The starting design was a 69-residue minibinder that laid two helices against its target, a DUF4325 domain-containing protein from Eubacteriales.

Target sequence: MMDNSIVLEFDKSIPNLAGYEYGVSIYEEQIKGKLDISKNFEIEFPDYIEMIASSFVQGLFSDIVNQIGLANTESRLTIKAATLDIAESIKRKL

Starting binder sequence: MSKREKIRKKLVKLANLLALAMMDIDDEIAYIKRTMPEDDPKQRRLIKQLRKMHKKFEKKYVKAMKKLQ

Computed backbone of the complex, before any changes:
């Protein structure tokens, strides 16, 4: 099985992610060109991240949604995070 | 604690407060979209005001994050 997965990195002292443009910047720095979005893919938030704003999620995934559409993004994407509740909350904010 | 460590602690605190404020703004925008008609000019004005505030907070948040790097 091929691994089509990214583990995101942030400042460990900042557990709260927000901002559309910050989300876009993280995508450009850590995701863009590193995942095959024509297949199922995984994005992991490290365990020190506690809260993620909807604007950040919108920015982070904006380019992927523009390329493959929201429905394909939802079906192909797996989110991993500190808890299943956090992962589900991120996916709902797409 | 050194002067640099004190400044870093304040930047971390500021960044976290700004993130929480932006989350509150995101929630308020979502609430307005759920409860007011999409073609209501009051809805558009309220969302525009909240987005302006969000953008100002985001600039400060990103600036703080860059200073922490």

On the binder's first helix, R8 formed a salt bridge with target D11, V12 rested on target S13 and I14, and N16 hydrogen-bonded to the target's own N16. Further along, binder M23 lay against target N16 and M51 to A53, and binder D26 hydrogen-bonded to target S55. The second helix met target S55 through H54, the backbone of target Y20 to Y22 through E58, and target I14 and Y22 through M65.

Every structure and binding outcome described here came from computation, with nothing measured in the laboratory. Each trial made replacements in the binder's parent sequence, the best design up to that point.

The first trial, M23F, was predicted to bind much worse than the parent sequence. The phenylalanine kept the methionine's contacts and also reached target L17, but binder D26 lost its hydrogen bonds to target S55. A rigid ring may have been too bulky here, disturbing the polar contacts nearby.

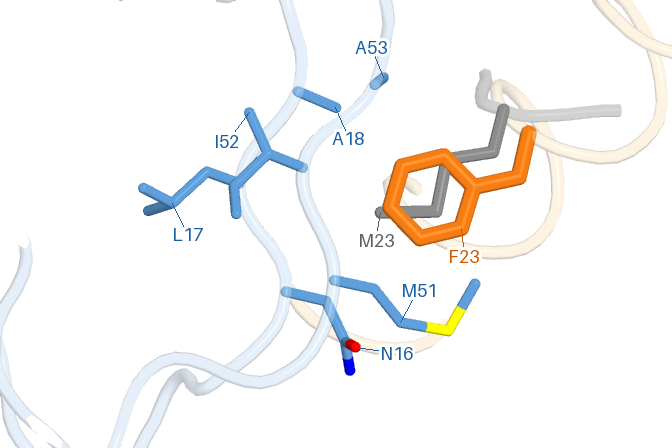
M23F is shown with target N16, L17, A18 and M51 to A53, with the old side chain gray, the new one orange and target residues blue. Here and below, any dashes link polar atoms that lie close in one sampled model; the description keeps to bonds found in a majority of the models.

With D26P and E58K together, predicted affinity fell sharply, and the binder could not be placed reliably on the target. Both original carboxylates had made hydrogen bonds, D26 to target S55 and E58 to the backbone of target Y20 to Y22. Proline tends to distort a helix, and lysine cannot accept hydrogen bonds from backbone amides, so either could have been responsible.

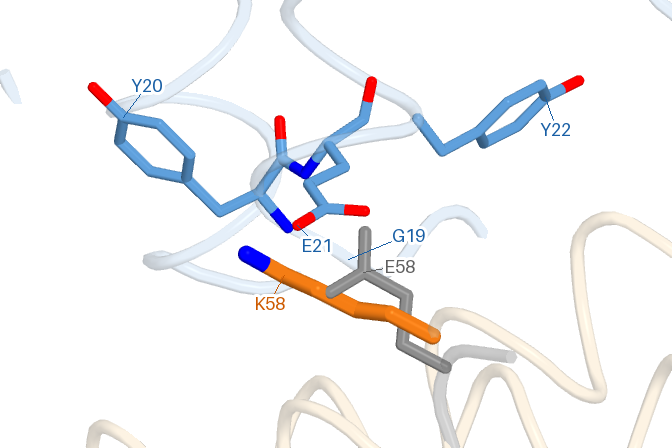
E58K, overlaid on the earlier design's pose, is shown with target G19 to Y22.

The pair L20M and E58S scored below the parent sequence. Binder residue 20 left target M51 and only grazed target N16. The serine hydrogen-bonded to target E21 but appeared too short to reproduce the glutamate's backbone bonds. The hydrogen bond between the binder's N16 and the target's also disappeared.

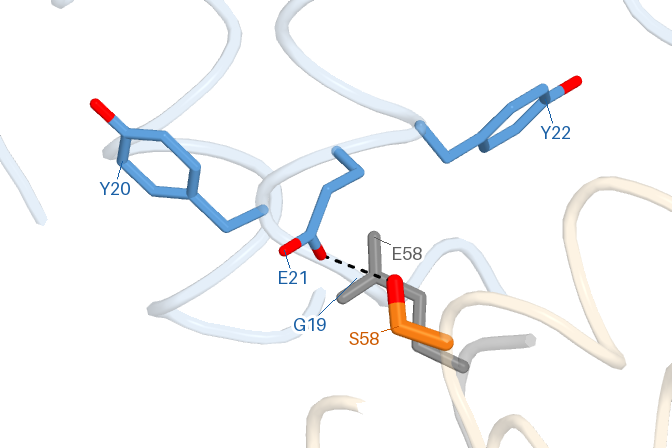
E58S is shown beside target G19 to Y22.

For E58L with V62E, the predicted effect was strongly negative. Leucine still touched target G19, but its hydrocarbon side chain could not hydrogen-bond to the backbone. At binder position 62, a valine that had brushed target Y22 became a glutamate pressed against target E21. Lost hydrogen bonds and repulsion between like charges were both plausible costs.

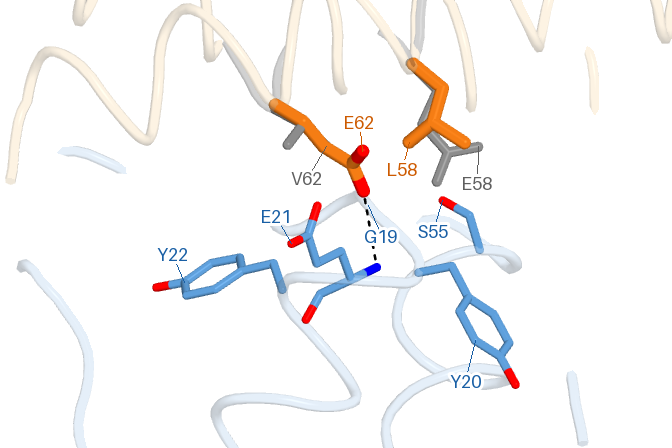
E58L and V62E are shown with target G19 to Y22 and S55, with the old binder overlaid on the new pose.

Combining A19M and D26E was expected to reduce affinity greatly, and no dependable binding mode emerged. The small alanine had sat against target N16, where methionine might not fit. Glutamate kept the aspartate's charge, but its extra length might have spoiled the geometry toward target S55.

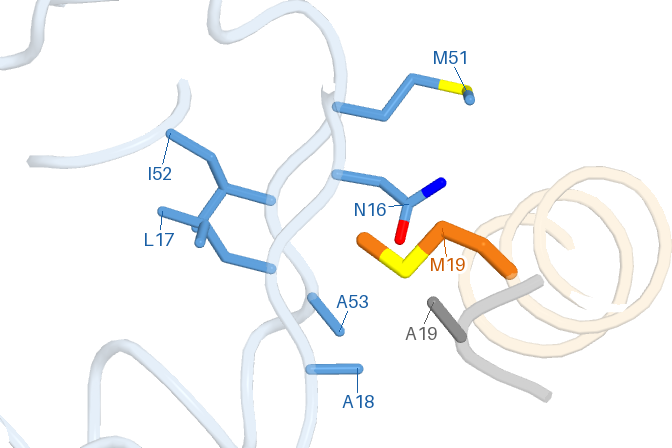
A19M is shown among target N16 to A18 and M51 to A53.

The next trial, D26G with Y61F, scored far below the parent sequence. Glycine had no lasting contact with the target, whereas the aspartate had bonded to target S55. Phenylalanine stayed against target Y22 but lacked the hydroxyl that had bonded to the backbone of target N16. Either loss could have mattered, as could glycine's tendency to loosen a helix.

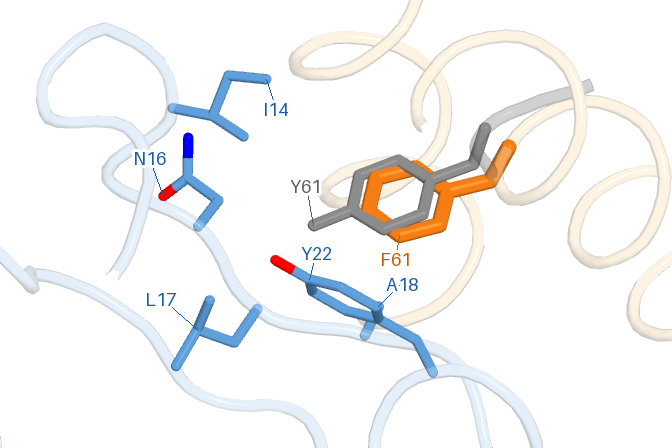
Y61F is shown with target I14, N16 to A18 and Y22.

Predicted affinity dropped steeply with D26F and E58Q, which left the binder's position uncertain. Phenylalanine offered no hydrogen-bonding partner for target S55. Glutamine preserved the glutamate's shape, but a neutral amide generally attracts backbone NH groups less strongly than a carboxylate does. The effects of the two could not be separated.

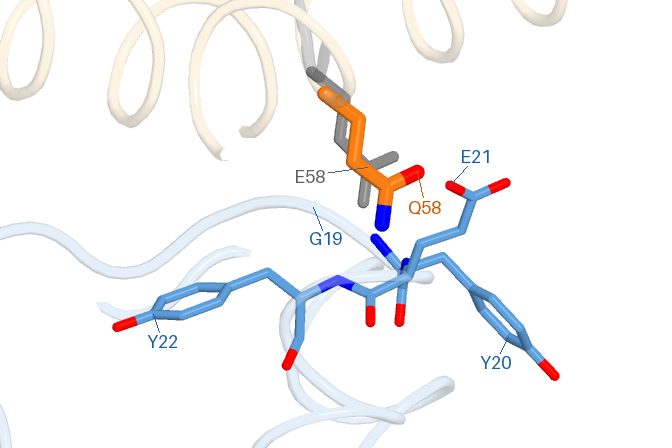
E58Q, overlaid on the earlier design's pose, is shown near target G19 to Y22.

The replacements N16M and L46N were predicted to bind far worse, again without a trustworthy model of the complex. Methionine removed the binder amide that had bonded to target N16. Binder L46 had made no consistent target contact, although a polar asparagine there could have weakened the binder's own fold.

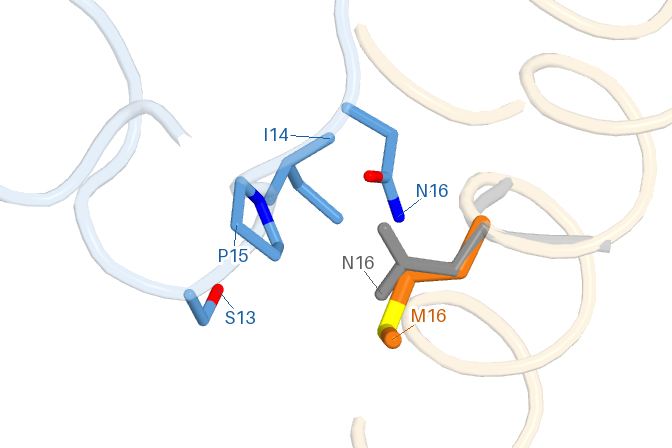
N16M, overlaid on the earlier design's pose, is shown with target S13 to N16.

On its own, M23L was expected to reduce affinity. Leucine remained against target M51 to A53 but no longer reached target N16. Binder D26 shifted from target S55 to the backbone of S54, and binder E58 lost its bond to the backbone of target E21. Like phenylalanine, the branched leucine may have fitted less easily than flexible methionine.

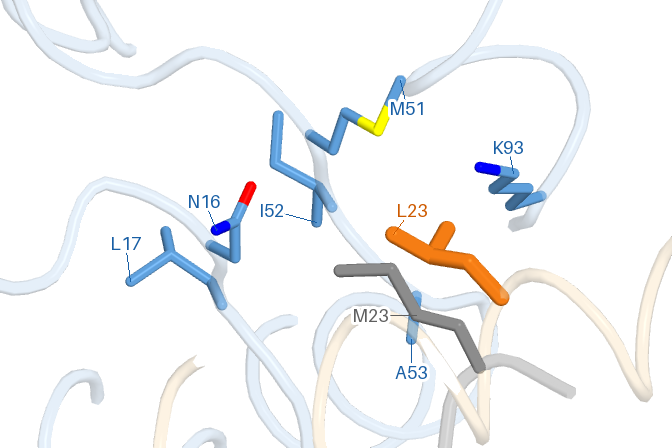
M23L is shown with target N16, L17, M51 to A53 and K93.

The single replacement Y61H scored above the parent sequence. Histidine stayed against target Y22 while giving up the tyrosine's hydrogen bond to the backbone of target N16, so that bond was evidently dispensable. Binder L20 and M22 gained contact with target N16 and G19, respectively, while binder L68 left target I14. The smaller ring may have let the helices settle better, though these mixed changes gave no clear explanation. Y61H was carried forward.

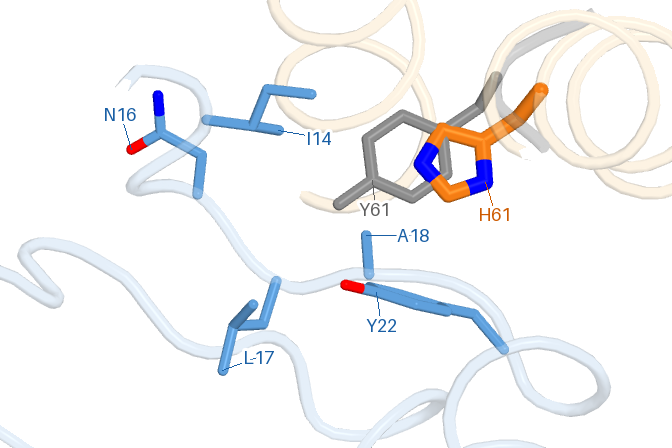
Y61H is shown with target I14, N16 to A18 and Y22.

When M23G and Q43R were introduced, predicted affinity rose. Glycine only skimmed target M51 and A53, where methionine had lain closely, and binder residue 43 had no persistent target contact before or after. Binder D26 moved from target S55 to S54, hydrogen-bonding to both its backbone and its side chain. Removing bulk may have allowed a closer approach, but a contribution from the arginine could not be excluded. Both replacements entered the parent sequence.

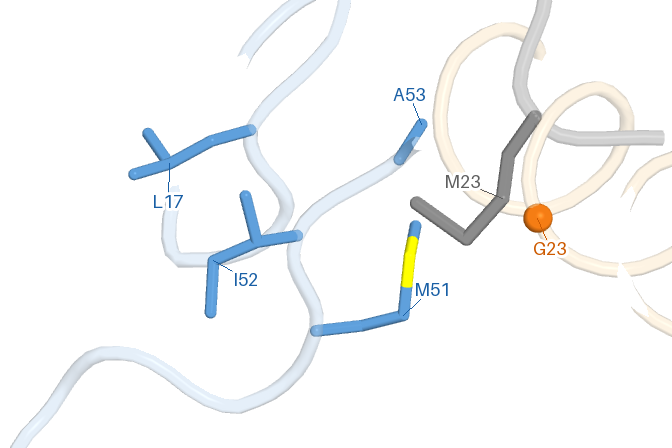
M23G is shown opposite target L17 and M51 to A53.

D26Q together with H61S had a large negative predicted effect and yielded no convincing placement of the binder. Glutamine put a longer, neutral group where aspartate had bonded to target S54. Serine removed the histidine ring, which by then rested on target A18. As in the earlier trials at position 26, a second replacement obscured the cause.

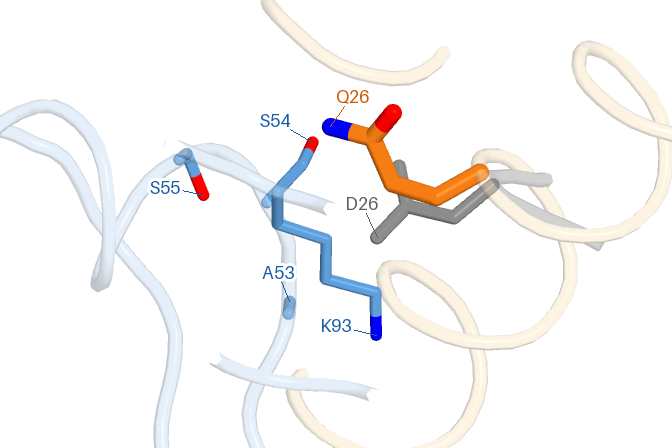
D26Q, overlaid on the earlier design's pose, is shown with target A53 to S55 and K93.

M65W left predicted affinity essentially unchanged. Tryptophan kept the methionine's contact with target Y22 and exchanged target I14 for E21 and S25, while binder K66 formed a salt bridge with target E21. The site seemed to have room for a large ring, with gains and losses roughly balancing. The parent sequence kept methionine.

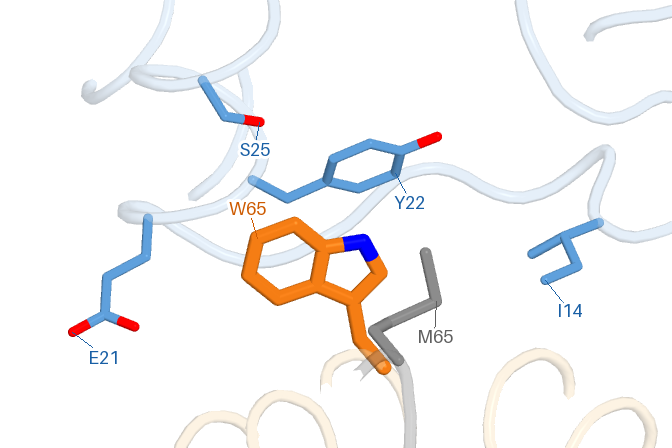
M65W is shown with target I14, E21, Y22 and S25.

The combination of M53K and V62L was expected to enhance affinity. The longer leucine lay against target E21, which valine had only just reached, and it added this contact without bringing a like charge as glutamate had. Binder residue 53 stayed clear of the target, though lysine might have suited the binder's surface better than methionine. Neither was tested alone, and both were retained.

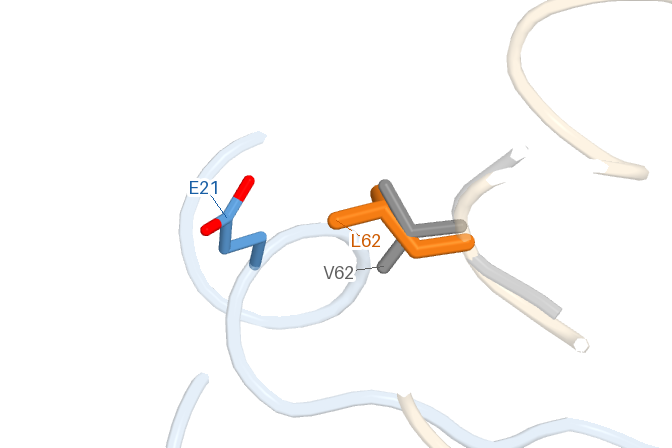
V62L is shown next to target E21.

H61W was predicted to bind worse than the new parent sequence. Tryptophan extended the histidine's contact with target A18 to G19 and Y22, but binder L62 lost target E21 and binder M65 lost target Y22. The larger ring apparently made its contacts at its neighbors' expense, consistent with the earlier preference for histidine over tyrosine.

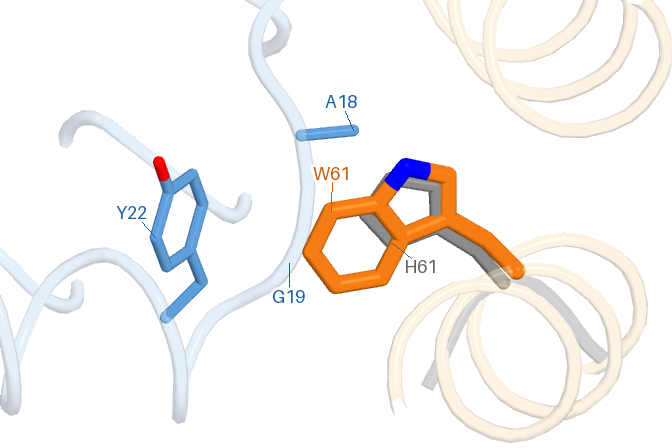
H61W is shown with target A18, G19 and Y22.

With A19V, predicted affinity fell a long way. Alanine had touched target N16, and valine additionally reached target L17, A18 and M51. However, binder V12 came away from target S13, and binder N16 lost both its bond to the S13 backbone and its contact with target I14. The added bulk probably levered this part of the first helix off the target loop.

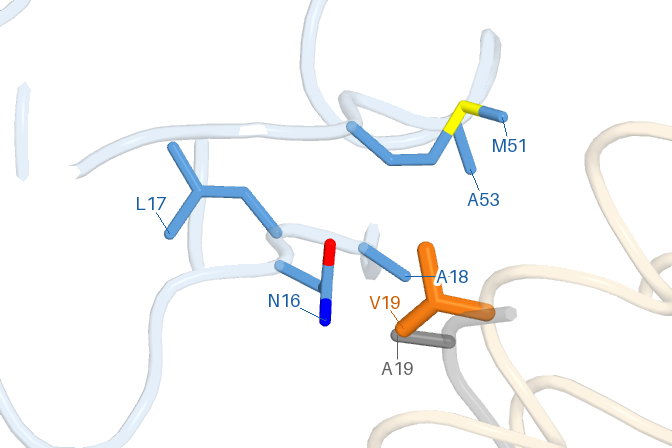
A19V is shown among target N16 to A18, M51 and A53.

N16W scored far below the parent sequence. The binder's asparagine had hydrogen-bonded to target N16 and the backbone of target S13 while lying against target I14. Tryptophan made only glancing contact with target N16 and E50. Together with the earlier trial containing N16M, this suggested a need for a compact polar side chain.

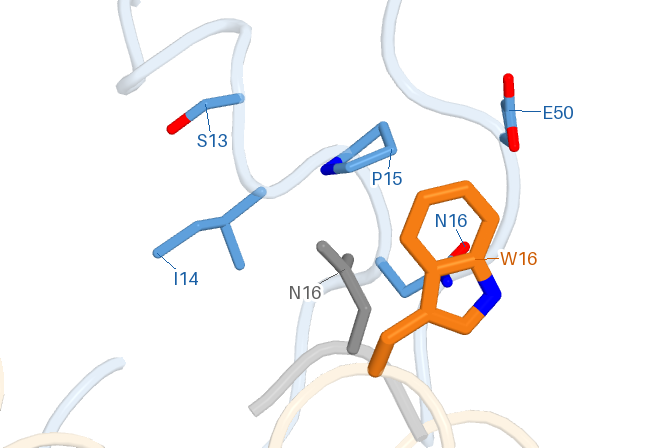
N16W is shown with target S13 to N16 and E50.

For H54L, the predicted effect was about neutral. Histidine had touched and hydrogen-bonded to target S55, whereas leucine made no stable target contact. Binder D26 took up hydrogen bonds to S55 while losing its close fit against target S54 and K93, which may have compensated. The replacement was not kept.

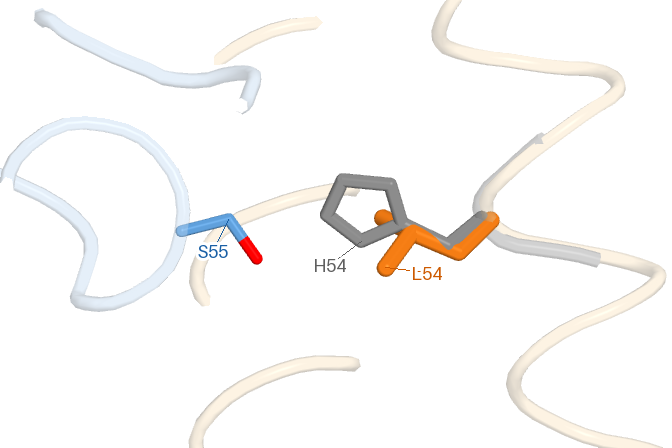
H54L is shown with target S55, with the old binder overlaid on the new pose.

The best design overall carried M23G, Q43R, M53K, Y61H and V62L. It was predicted to bind far better than the starting design, and its interface was modelled with confidence.

Final binder sequence: MSKREKIRKKLVKLANLLALAMGDIDDEIAYIKRTMPEDDPKRRRLIKQLRKKHKKFEKKHLKAMKKLQ

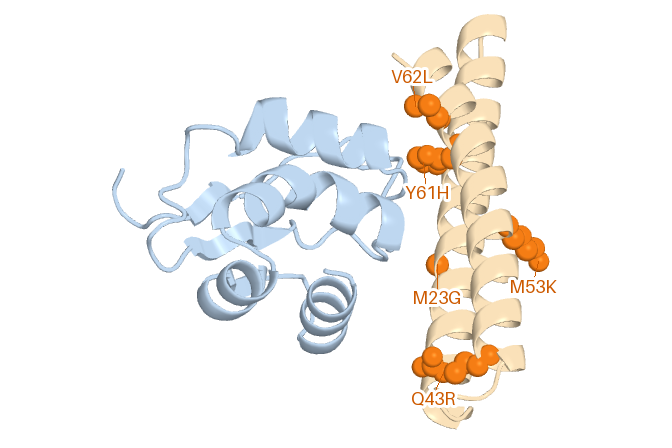
The final complex is shown with the target pale blue, the binder pale orange and the side chains that differ from the start as orange spheres.

For this target, the predictions favored short polar side chains at two points on the binder's first helix. N16 bonded to target S13 and N16, while D26 bonded to target S54 and formed a salt bridge with target K93. Between them, alanine was preferred at position 19 and the best design had glycine at 23, whereas valine at 19 and leucine or phenylalanine at 23 lowered predicted affinity. Binder R8 and V12 held the target loop from D11 to I14, although neither was varied.

On the second helix, the predictions favored glutamate at 58 against the backbone around target Y20, a compact histidine at 61 beside target A18, and leucine at 62 against target E21. Position 65 accepted methionine or tryptophan, and position 54 tolerated losing its hydrogen bond. Every trial that replaced D26 or E58 scored lower, though each contained a second replacement. The changes to avoid, according to these predictions, were removing those carboxylates or binder N16, adding bulk at 19, 23 or 61, and probably placing a new negative charge beside target E21.